# Fitting a nanobody to the helices and loops of HPr

How does a protein cover oily side chains without stranding the charged groups beside them? This site on the phosphocarrier protein HPr from Chlamydiales poses that problem: phenylalanines and leucines lie among lysines, aspartates and glutamates. Burying the hydrocarbon is favorable, but polar groups that lose their water need new partners.

The target sequence: MKKFSFAVTVTSPQGLHTRPATFIVKLLKGFSSTVTFTFNGETVNAKSVMNILLLAADQNSKIEVTVEGSDADLLKESLIKVFEQGFMERCNGG

The starting binder, a 113-residue nanobody: QVQLQESGGGLVQAGGSLRLSCAASGNIISKYTHGWYRQAPGKEREFVAAIASFGYTLYADSVKGRFTISRDNAKNTVYLQMNSLKPEDTAVYYCASSYGGYWGQGTQVTVSS

Backbone model:
């Protein structure tokens, strides 16, 4: 059973609003590990859209992610890539 | 208990293609995230690609545009299509599942110049 922490940075111009929060939860529910986000001294269970929204994390916020479980490595890599890619953010609209 | 079995590795010339398969012994492909890692001799294991339970795909920067992860839920199988292979892609490739944290035994991919 692995437990560790890593950081992700919010790159979305509008922060972790409902759309990226919903995407994050949908992703994380495909993992068995427990996962928390910590920002500005608040730690929440990241498998809840409401919990993510309560962080009020704006663009450029650095969020500490703590993961515990047997699939923690795959969760880490997947979550890092989702944050890098902007949560299916539409960068090339019409 | 779930087992993961990789296949499809081999020796290929640079610029060539290979398709890796990862067959799961249980009905887990549609319910969990699955991915591929690789490890070259003397190097740390590195992430290659993942496919989320809802079908969203993720790639390491080094393989974007060349590799495609996919799945067939009816066959409980995840695939890695590797195109435009380079010698630096030489590694043992491992399938990984977020169900129980299982890993396959690995399949060797060797890309000759």
């Amino acid at each position: 059973m692995k437990k560790f922490s890593f950081a992700v940075t919010v790159t979305s111009p509008q922060g972790l609003h409902t759309r990226p929060a919903t995407f994050i939860v949908k992703l994380l529910k495909g993992f068995s590990s427990t996962v928390t986000f910590t920002f500005n001294g608040e730690t929440v269970n990241a498998k809840s859209v409401m919990n993510i929204l309560l962080l009020a994390a704006d663009q450029n916020s650095k969020i500490e992610v703590t993961v515990e479980g047997s699939d923690a490595d795959l969760l880490k890599e997947s979550l890092i890539k989702v944050f890098e890619q902007g949560f299916m953010e539409r960068c090339n609209g019409g | 208990q779930v087992q993961l079995q990789e296949s499809g590795g081999g020796l290929v010339q640079a610029g060539g293609s290979l398709r890796l398969s990862c067959a799961a012994s249980g009905n887990i492909i549609s319910k969990y995230t699955h991915g591929w890692y690789r490890q070259a001799p003397g190097k740390e294991r590195e992430f290659v690609a993942a496919i989320a339970s809802f079908g969203y795909t993720l790639y390491a920067d080094s393989v974007k545009g060349r590799f495609t992860i996919s799945r067939d839920n009816a066959k409980n199988t995840v695939y890695l299509q590797m195109n435009s292979l380079k010698p630096e892609d030489t590694a043992v490739y491992y399938c990984a599942s977020s169900y129980g944290g299982y890993w396959g035994q690995g399949t060797q991919v060797t890309v000759s110049s």

Every structure and outcome here is computed, and none comes from a binding experiment. Residues are numbered sequentially along each chain, not by an antibody scheme.

At the start, the binder's CDR2 loop reaches target helix residues including Phe23, Leu27 and Val82, while CDR1 and CDR3 meet the region around target Phe31. In the binder's framework, Tyr37 hydrogen-bonds to the backbone of target Asp73 and Leu74, and Asp61 forms a salt bridge with target Lys81. Each design mutates the running best, initially this starting binder, and is compared with it.

## L58Y

Leu58 in CDR2 rests against the target's Ser78, Lys81 and Val82. What does tyrosine do here?

Computed binding stays about level, and the running best is unchanged. Tyr58 keeps contact with target Ser78 and Lys81 and hydrogen-bonds to the serine, but loses Val82. The polar gain may simply offset the hydrophobic loss.

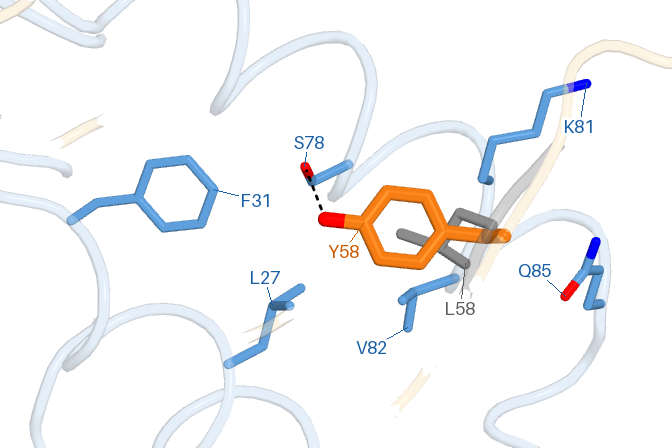
L58Y beside target Ser78, Lys81 and Val82, with the old side chain gray, the new one orange and target residues blue. These views use one predicted model apiece and draw its polar contacts as dashes; the discussion ignores those that don't recur across predictions.

## S98N

Ser98 in CDR3 touches the target's Phe31 and Asp71, and makes a backbone hydrogen bond with its Ser32. How does asparagine fare?

The mutation is predicted to weaken binding sharply, and no reliable binding mode emerges. Asparagine is also polar, so its size or hydrogen-bonding geometry may be the trouble.

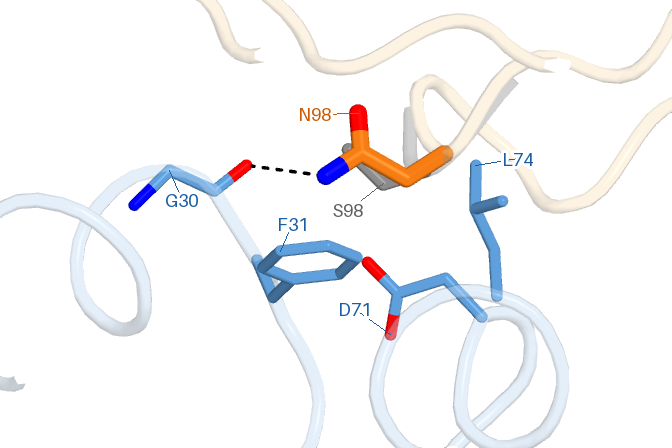
S98N with target Gly30, Phe31, Asp71 and Leu74.

## T33P

Thr33 in CDR1 contacts the target's Phe31 and Leu74 and shares a backbone hydrogen bond with its Gly30. What happens with proline?

Computed binding goes up, making this the running best. Pro33 lies against target Gly30 and Phe31. The Gly30 hydrogen bond disappears, as do the backbone bonds from binder Ser98 to target Ser32 and from binder Gly100 and Gly101 to target Ser70, though Ser98 now bonds to target Asp71. A snug ring and a stiffer loop may outweigh the losses.

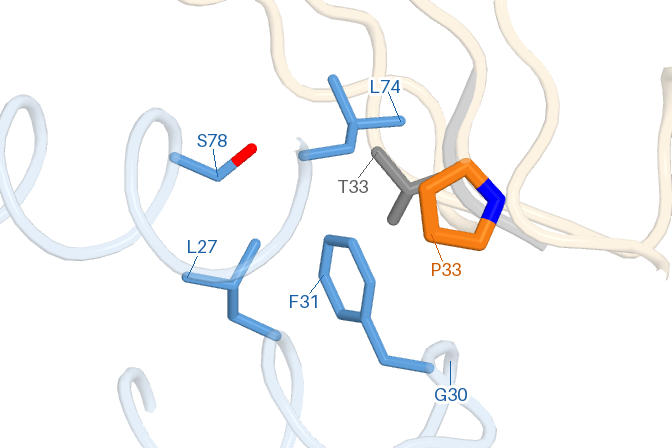
T33P with target Gly30, Phe31 and Leu74.

## S98A

The binder's Ser98 now touches and hydrogen-bonds to the target's Asp71. What follows when it becomes alanine?

Computed binding falls steeply, and the complex cannot be placed with confidence. Alanine is small but has no hydroxyl. Taken with the asparagine result, this suggests that the position needs both compactness and a well-placed polar group.

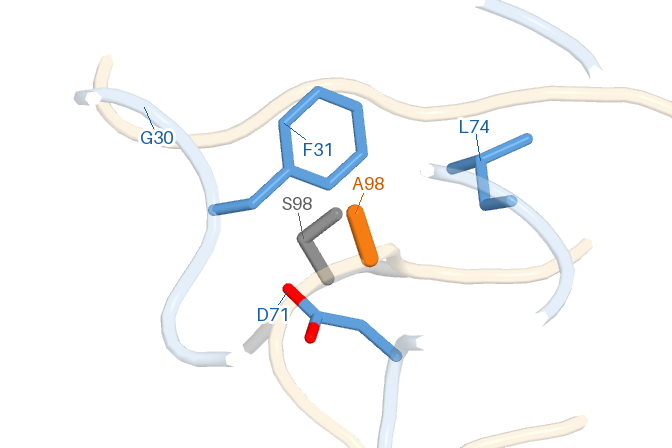
S98A overlaid on the earlier pose, near target Phe31 and Asp71.

## F54I

Phe54 in CDR2 lies against the target's Phe23, Lys26 and Leu27. How does isoleucine compare?

Predicted binding is far weaker, with no dependable pose. Both side chains are hydrophobic, but a short, branched one probably cannot cover this helix face as a flat ring does.

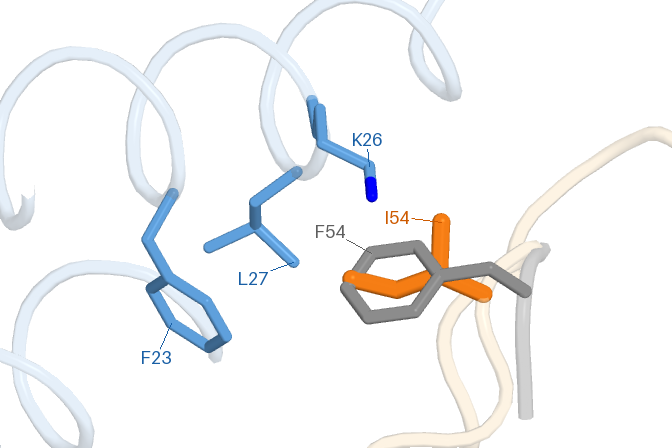
F54I with target Phe23, Lys26 and Leu27.

## P33E+S53Y+G101S

Pro33 sits against the target's Gly30 and Phe31, Ser53 in CDR2 grazes that same glycine, and Gly101 in CDR3 brushes the target's Ser70. What do glutamate, tyrosine and serine do in their places?

Together they are predicted to weaken binding greatly, leaving the pose uncertain. A charge beside the target's Phe31 could be costly, but this design cannot separate the three effects.

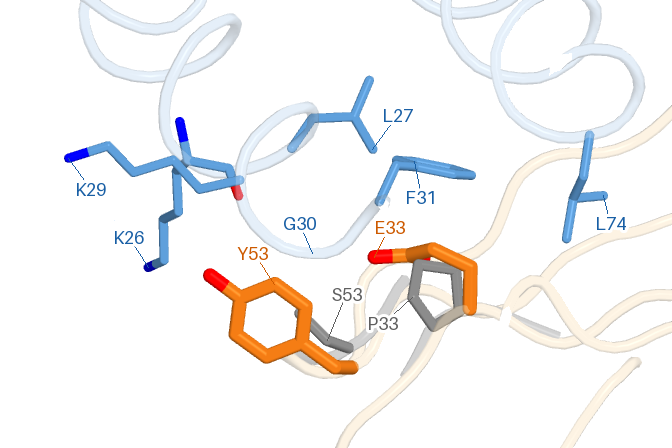
P33E and S53Y overlaid on the earlier pose, near target Lys26, Gly30 and Phe31.

## G100Y

Gly100 in CDR3 makes only glancing contact with the target's Ser70. What comes of placing tyrosine here?

Computed binding goes down a long way. Tyr100 still only skims target Ser70, so the contacts do not explain the drop. The loop may depend on a backbone shape that glycine adopts easily.

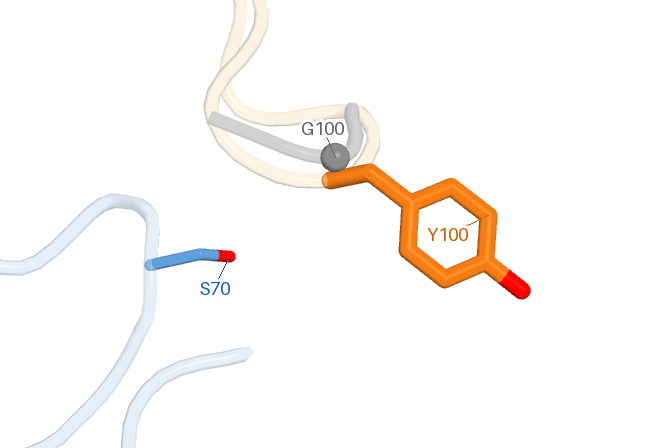
G100Y beside target Ser70.

## S53L

The binder's Ser53 only just reaches the target's Gly30. How does leucine affect the complex?

It is predicted to weaken binding severely, and no trustworthy arrangement is found. A branched hydrocarbon may suit the nearby target backbone poorly, since it cannot hydrogen-bond.

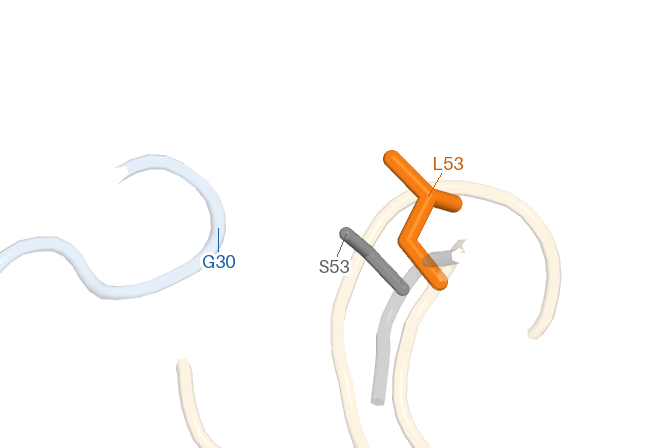
S53L overlaid on the earlier pose, beside target Gly30.

## F54R+Y56E+Y59N

In CDR2, Phe54 covers the target's Phe23, Lys26 and Leu27, Tyr56 also meets that Phe23, and Tyr59 grazes the target's Lys81. What if they become arginine, glutamate and asparagine?

Computed binding drops heavily, with no convincing pose. Replacing the rings around target Phe23 with charges probably sacrifices hydrophobic burial, although no single mutation can be blamed.

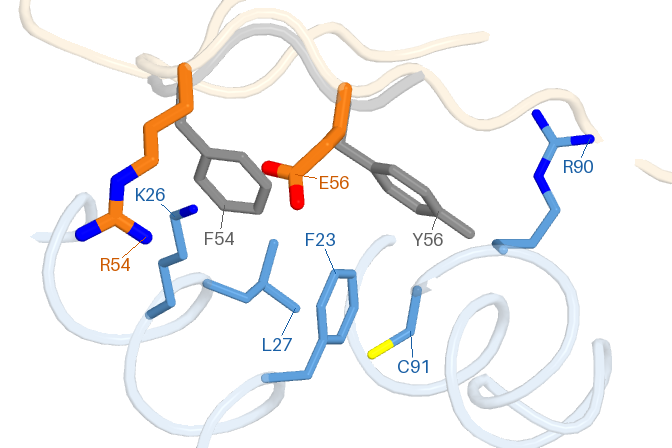
F54R and Y56E overlaid on the earlier pose, near target Phe23, Lys26 and Leu27.

## G101T

The binder's Gly101 lightly touches the target's Ser70. What is the effect of threonine?

Predicted binding becomes much weaker, and the placement is unreliable. With so little contact to lose, the likelier cause is that a side chain crowds or reshapes CDR3.

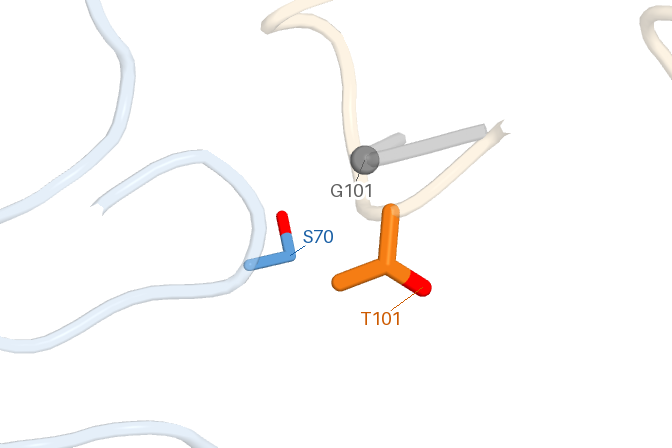
G101T overlaid on the earlier pose, beside target Ser70.

## T57Y+L58K+S98Y

Thr57 in CDR2 has no lasting target contact, Leu58 meets the target's Ser78, Lys81 and Val82, and Ser98 bonds to its Asp71. How do tyrosine, lysine and another tyrosine fare?

This set is predicted to weaken binding markedly and yields no settled pose. Binder Lys58 might repel target Lys81, and binder Tyr98 might be too bulky, but neither is tested alone.

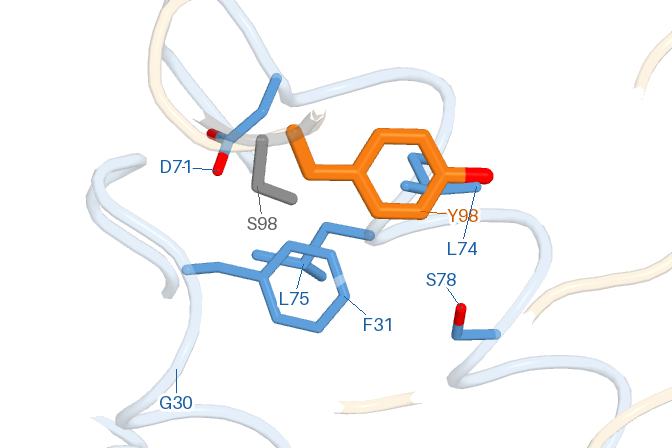
S98Y overlaid on the earlier pose, near target Phe31, Asp71 and Leu74.

## A52M

Ala52 in CDR2 makes faint contact with the target's Leu27. What does methionine change?

Computed binding rises substantially, and this design becomes the running best. Met52 reaches target Leu27, Phe31 and Ser78. Its flexible, nonpolar chain appears to fill a space between the helices that alanine leaves open.

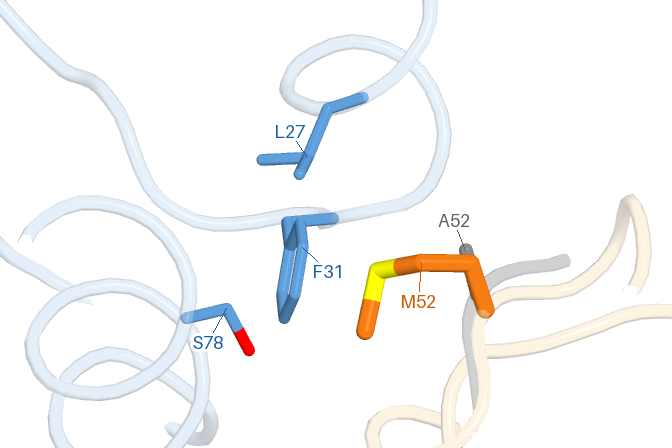
A52M with target Leu27, Phe31 and Ser78.

## A50R+A96V+S98R

Ala50 in CDR2 skims the target's Leu74 and Ser78, Ala96 in CDR3 skims the same leucine, and Ser98 bonds to the target's Asp71. What results from arginine, valine and a second arginine?

Computed binding goes down sharply, and no pose is credible. Arginine could in principle pair with target Asp71, but three enlarged side chains may overcrowd the area around target Leu74. Their separate effects are unknown.

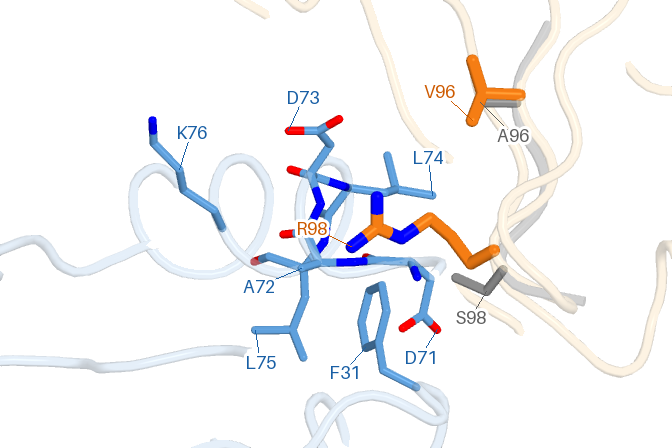
S98R and A96V overlaid on the earlier pose, near target Phe31, Asp71 and Leu74.

## Y59H+G100L+G101L

Tyr59 brushes the target's Lys81 and Gln85, while Gly100 and Gly101 brush its Ser70, with Gly101 also near its Asp71. What happens with histidine and two leucines?

The combination is predicted to weaken binding greatly, and the nanobody docks differently. Leu100 now meets target Gly30, Phe31 and Leu74, Leu101 meets target Phe23 and Leu27, and His59 has no stable contact. The leucines find hydrophobic partners, but apparently at the expense of the original fit.

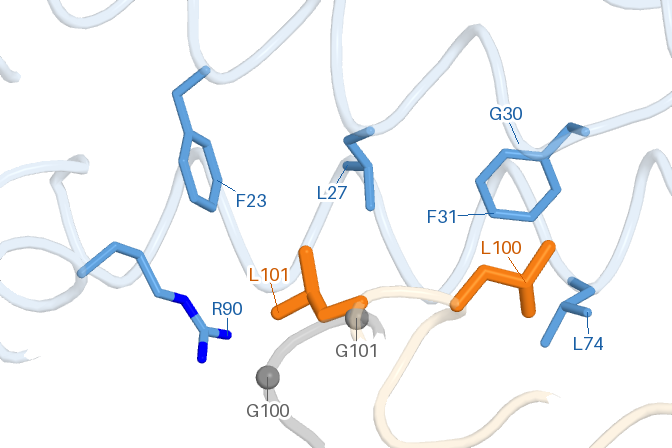
G100L and G101L, with the old binder overlaid on the new pose, near target Phe23, Leu27, Phe31 and Leu74.

## K31Q+S53H+S97Q

In the running best, Lys31 in CDR1, Ser53 in CDR2 and Ser97 in CDR3 all lack persistent target contacts. What do glutamine, histidine and another glutamine bring?

They are predicted to strengthen binding, and all three are carried forward. His53 hydrogen-bonds to the backbone of target Lys26 and lies against target Leu27 and Gly30, while neither glutamine makes steady contact. Binder Ser98 trades its bond to target Asp71 for one to the backbone of target Gly30. Binder Tyr99 gains contact with target Phe31 and a backbone bond to target Ser32.

Histidine offers a compact ring and a hydrogen bond that leucine could not, so it is a plausible contributor. It is never tested alone, however, and the earlier leucine and tyrosine designs lacked binder Met52.

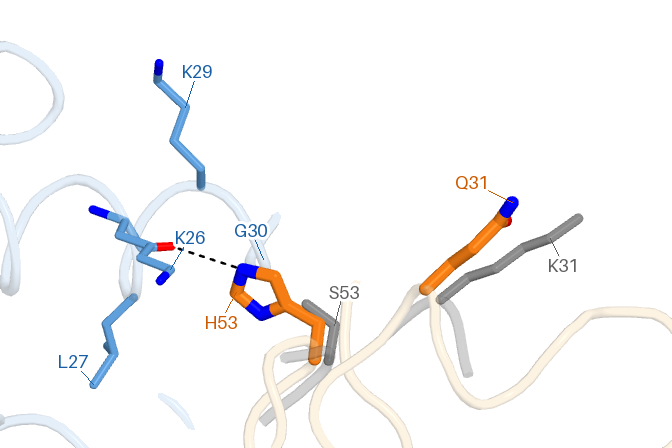
S53H and K31Q with target Lys26, Leu27, Lys29 and Gly30.

## P33L

The binder's Pro33 still rests on the target's Gly30 and Phe31. How does leucine compare?

Computed binding declines steeply. Leu33 keeps only target Phe31. Binder Met52 loses target Phe31 and Ser78, and binder Tyr37 loses its bond to the backbone of target Leu74. New contacts form (binder Phe47, Met52 and Ala96 with target Lys81, Phe23 and Leu74, respectively), but evidently do not compensate. The larger residue seems to push its neighbors out of place.

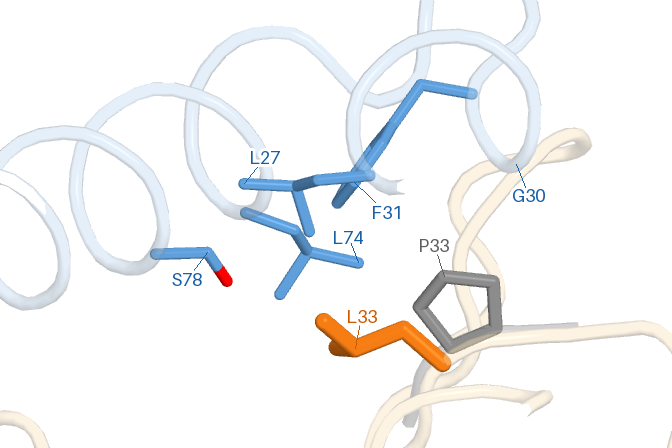
P33L with target Leu27, Gly30, Phe31 and Leu74.

## G101S

The binder's Gly101 continues to graze the target's Ser70. What does serine do on its own?

Even this small addition is predicted to weaken binding drastically, leaving no well-defined pose. As with threonine, the result suggests a need for glycine's minimal size or backbone freedom.

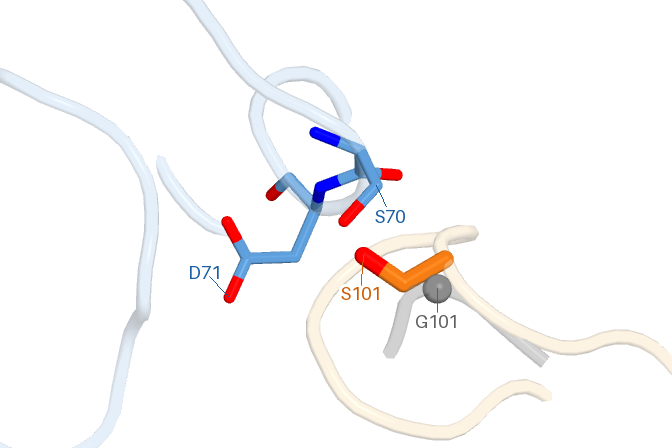
G101S overlaid on the earlier pose, beside target Ser70 and Asp71.

## What the target asks of a binder

The best design carries K31Q+T33P+A52M+S53H+S97Q. Its interface is modelled with confidence, and its computed binding is far stronger than that of the starting nanobody.

Its sequence: QVQLQESGGGLVQAGGSLRLSCAASGNIISQYPHGWYRQAPGKEREFVAAIMHFGYTLYADSVKGRFTISRDNAKNTVYLQMNSLKPEDTAVYYCAQSYGGYWGQGTQVTVSS

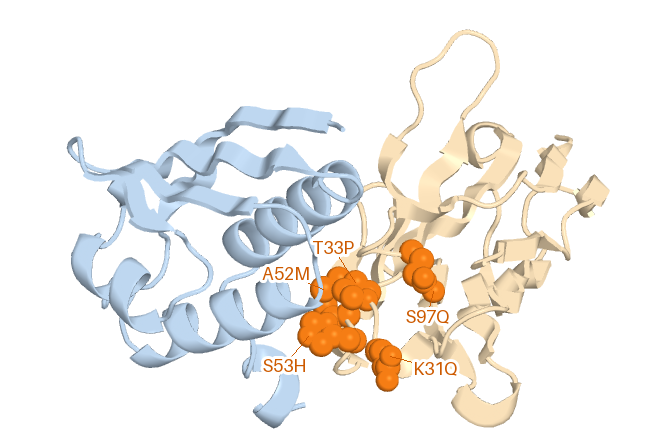
The whole final complex, with the target pale blue, the binder pale orange and side chains that differ from the start as orange spheres.

The predictions favor close, shape-matched coverage of the target's Phe23, Leu27 and Phe31. On the binder, that means proline at 33, a long, flexible nonpolar chain at 52 and an aromatic ring at 54, with Tyr56 alongside. Histidine at 53 appears to combine packing with a bond to the target backbone. Position 58 accepts leucine or tyrosine.

Polar contacts complete the modelled interface. Binder Ser98 and Tyr99 hydrogen-bond around the target's Gly30, Ser32, Ser70 and Asp71, and every replacement tried for Ser98 lowers computed binding. Binder Tyr37 bonds to target Asp73 and Leu74, and binder Asp61 pairs with target Lys81, though neither is tested by mutation.

The predictions argue against side chains at binder positions 100 and 101, leucine at 33 or 53, and isoleucine at 54. Less certainly, they disfavor new charges against the hydrophobic patch. Added bulk is favored where it fills a gap, as at 52, and leaves the surrounding fit intact.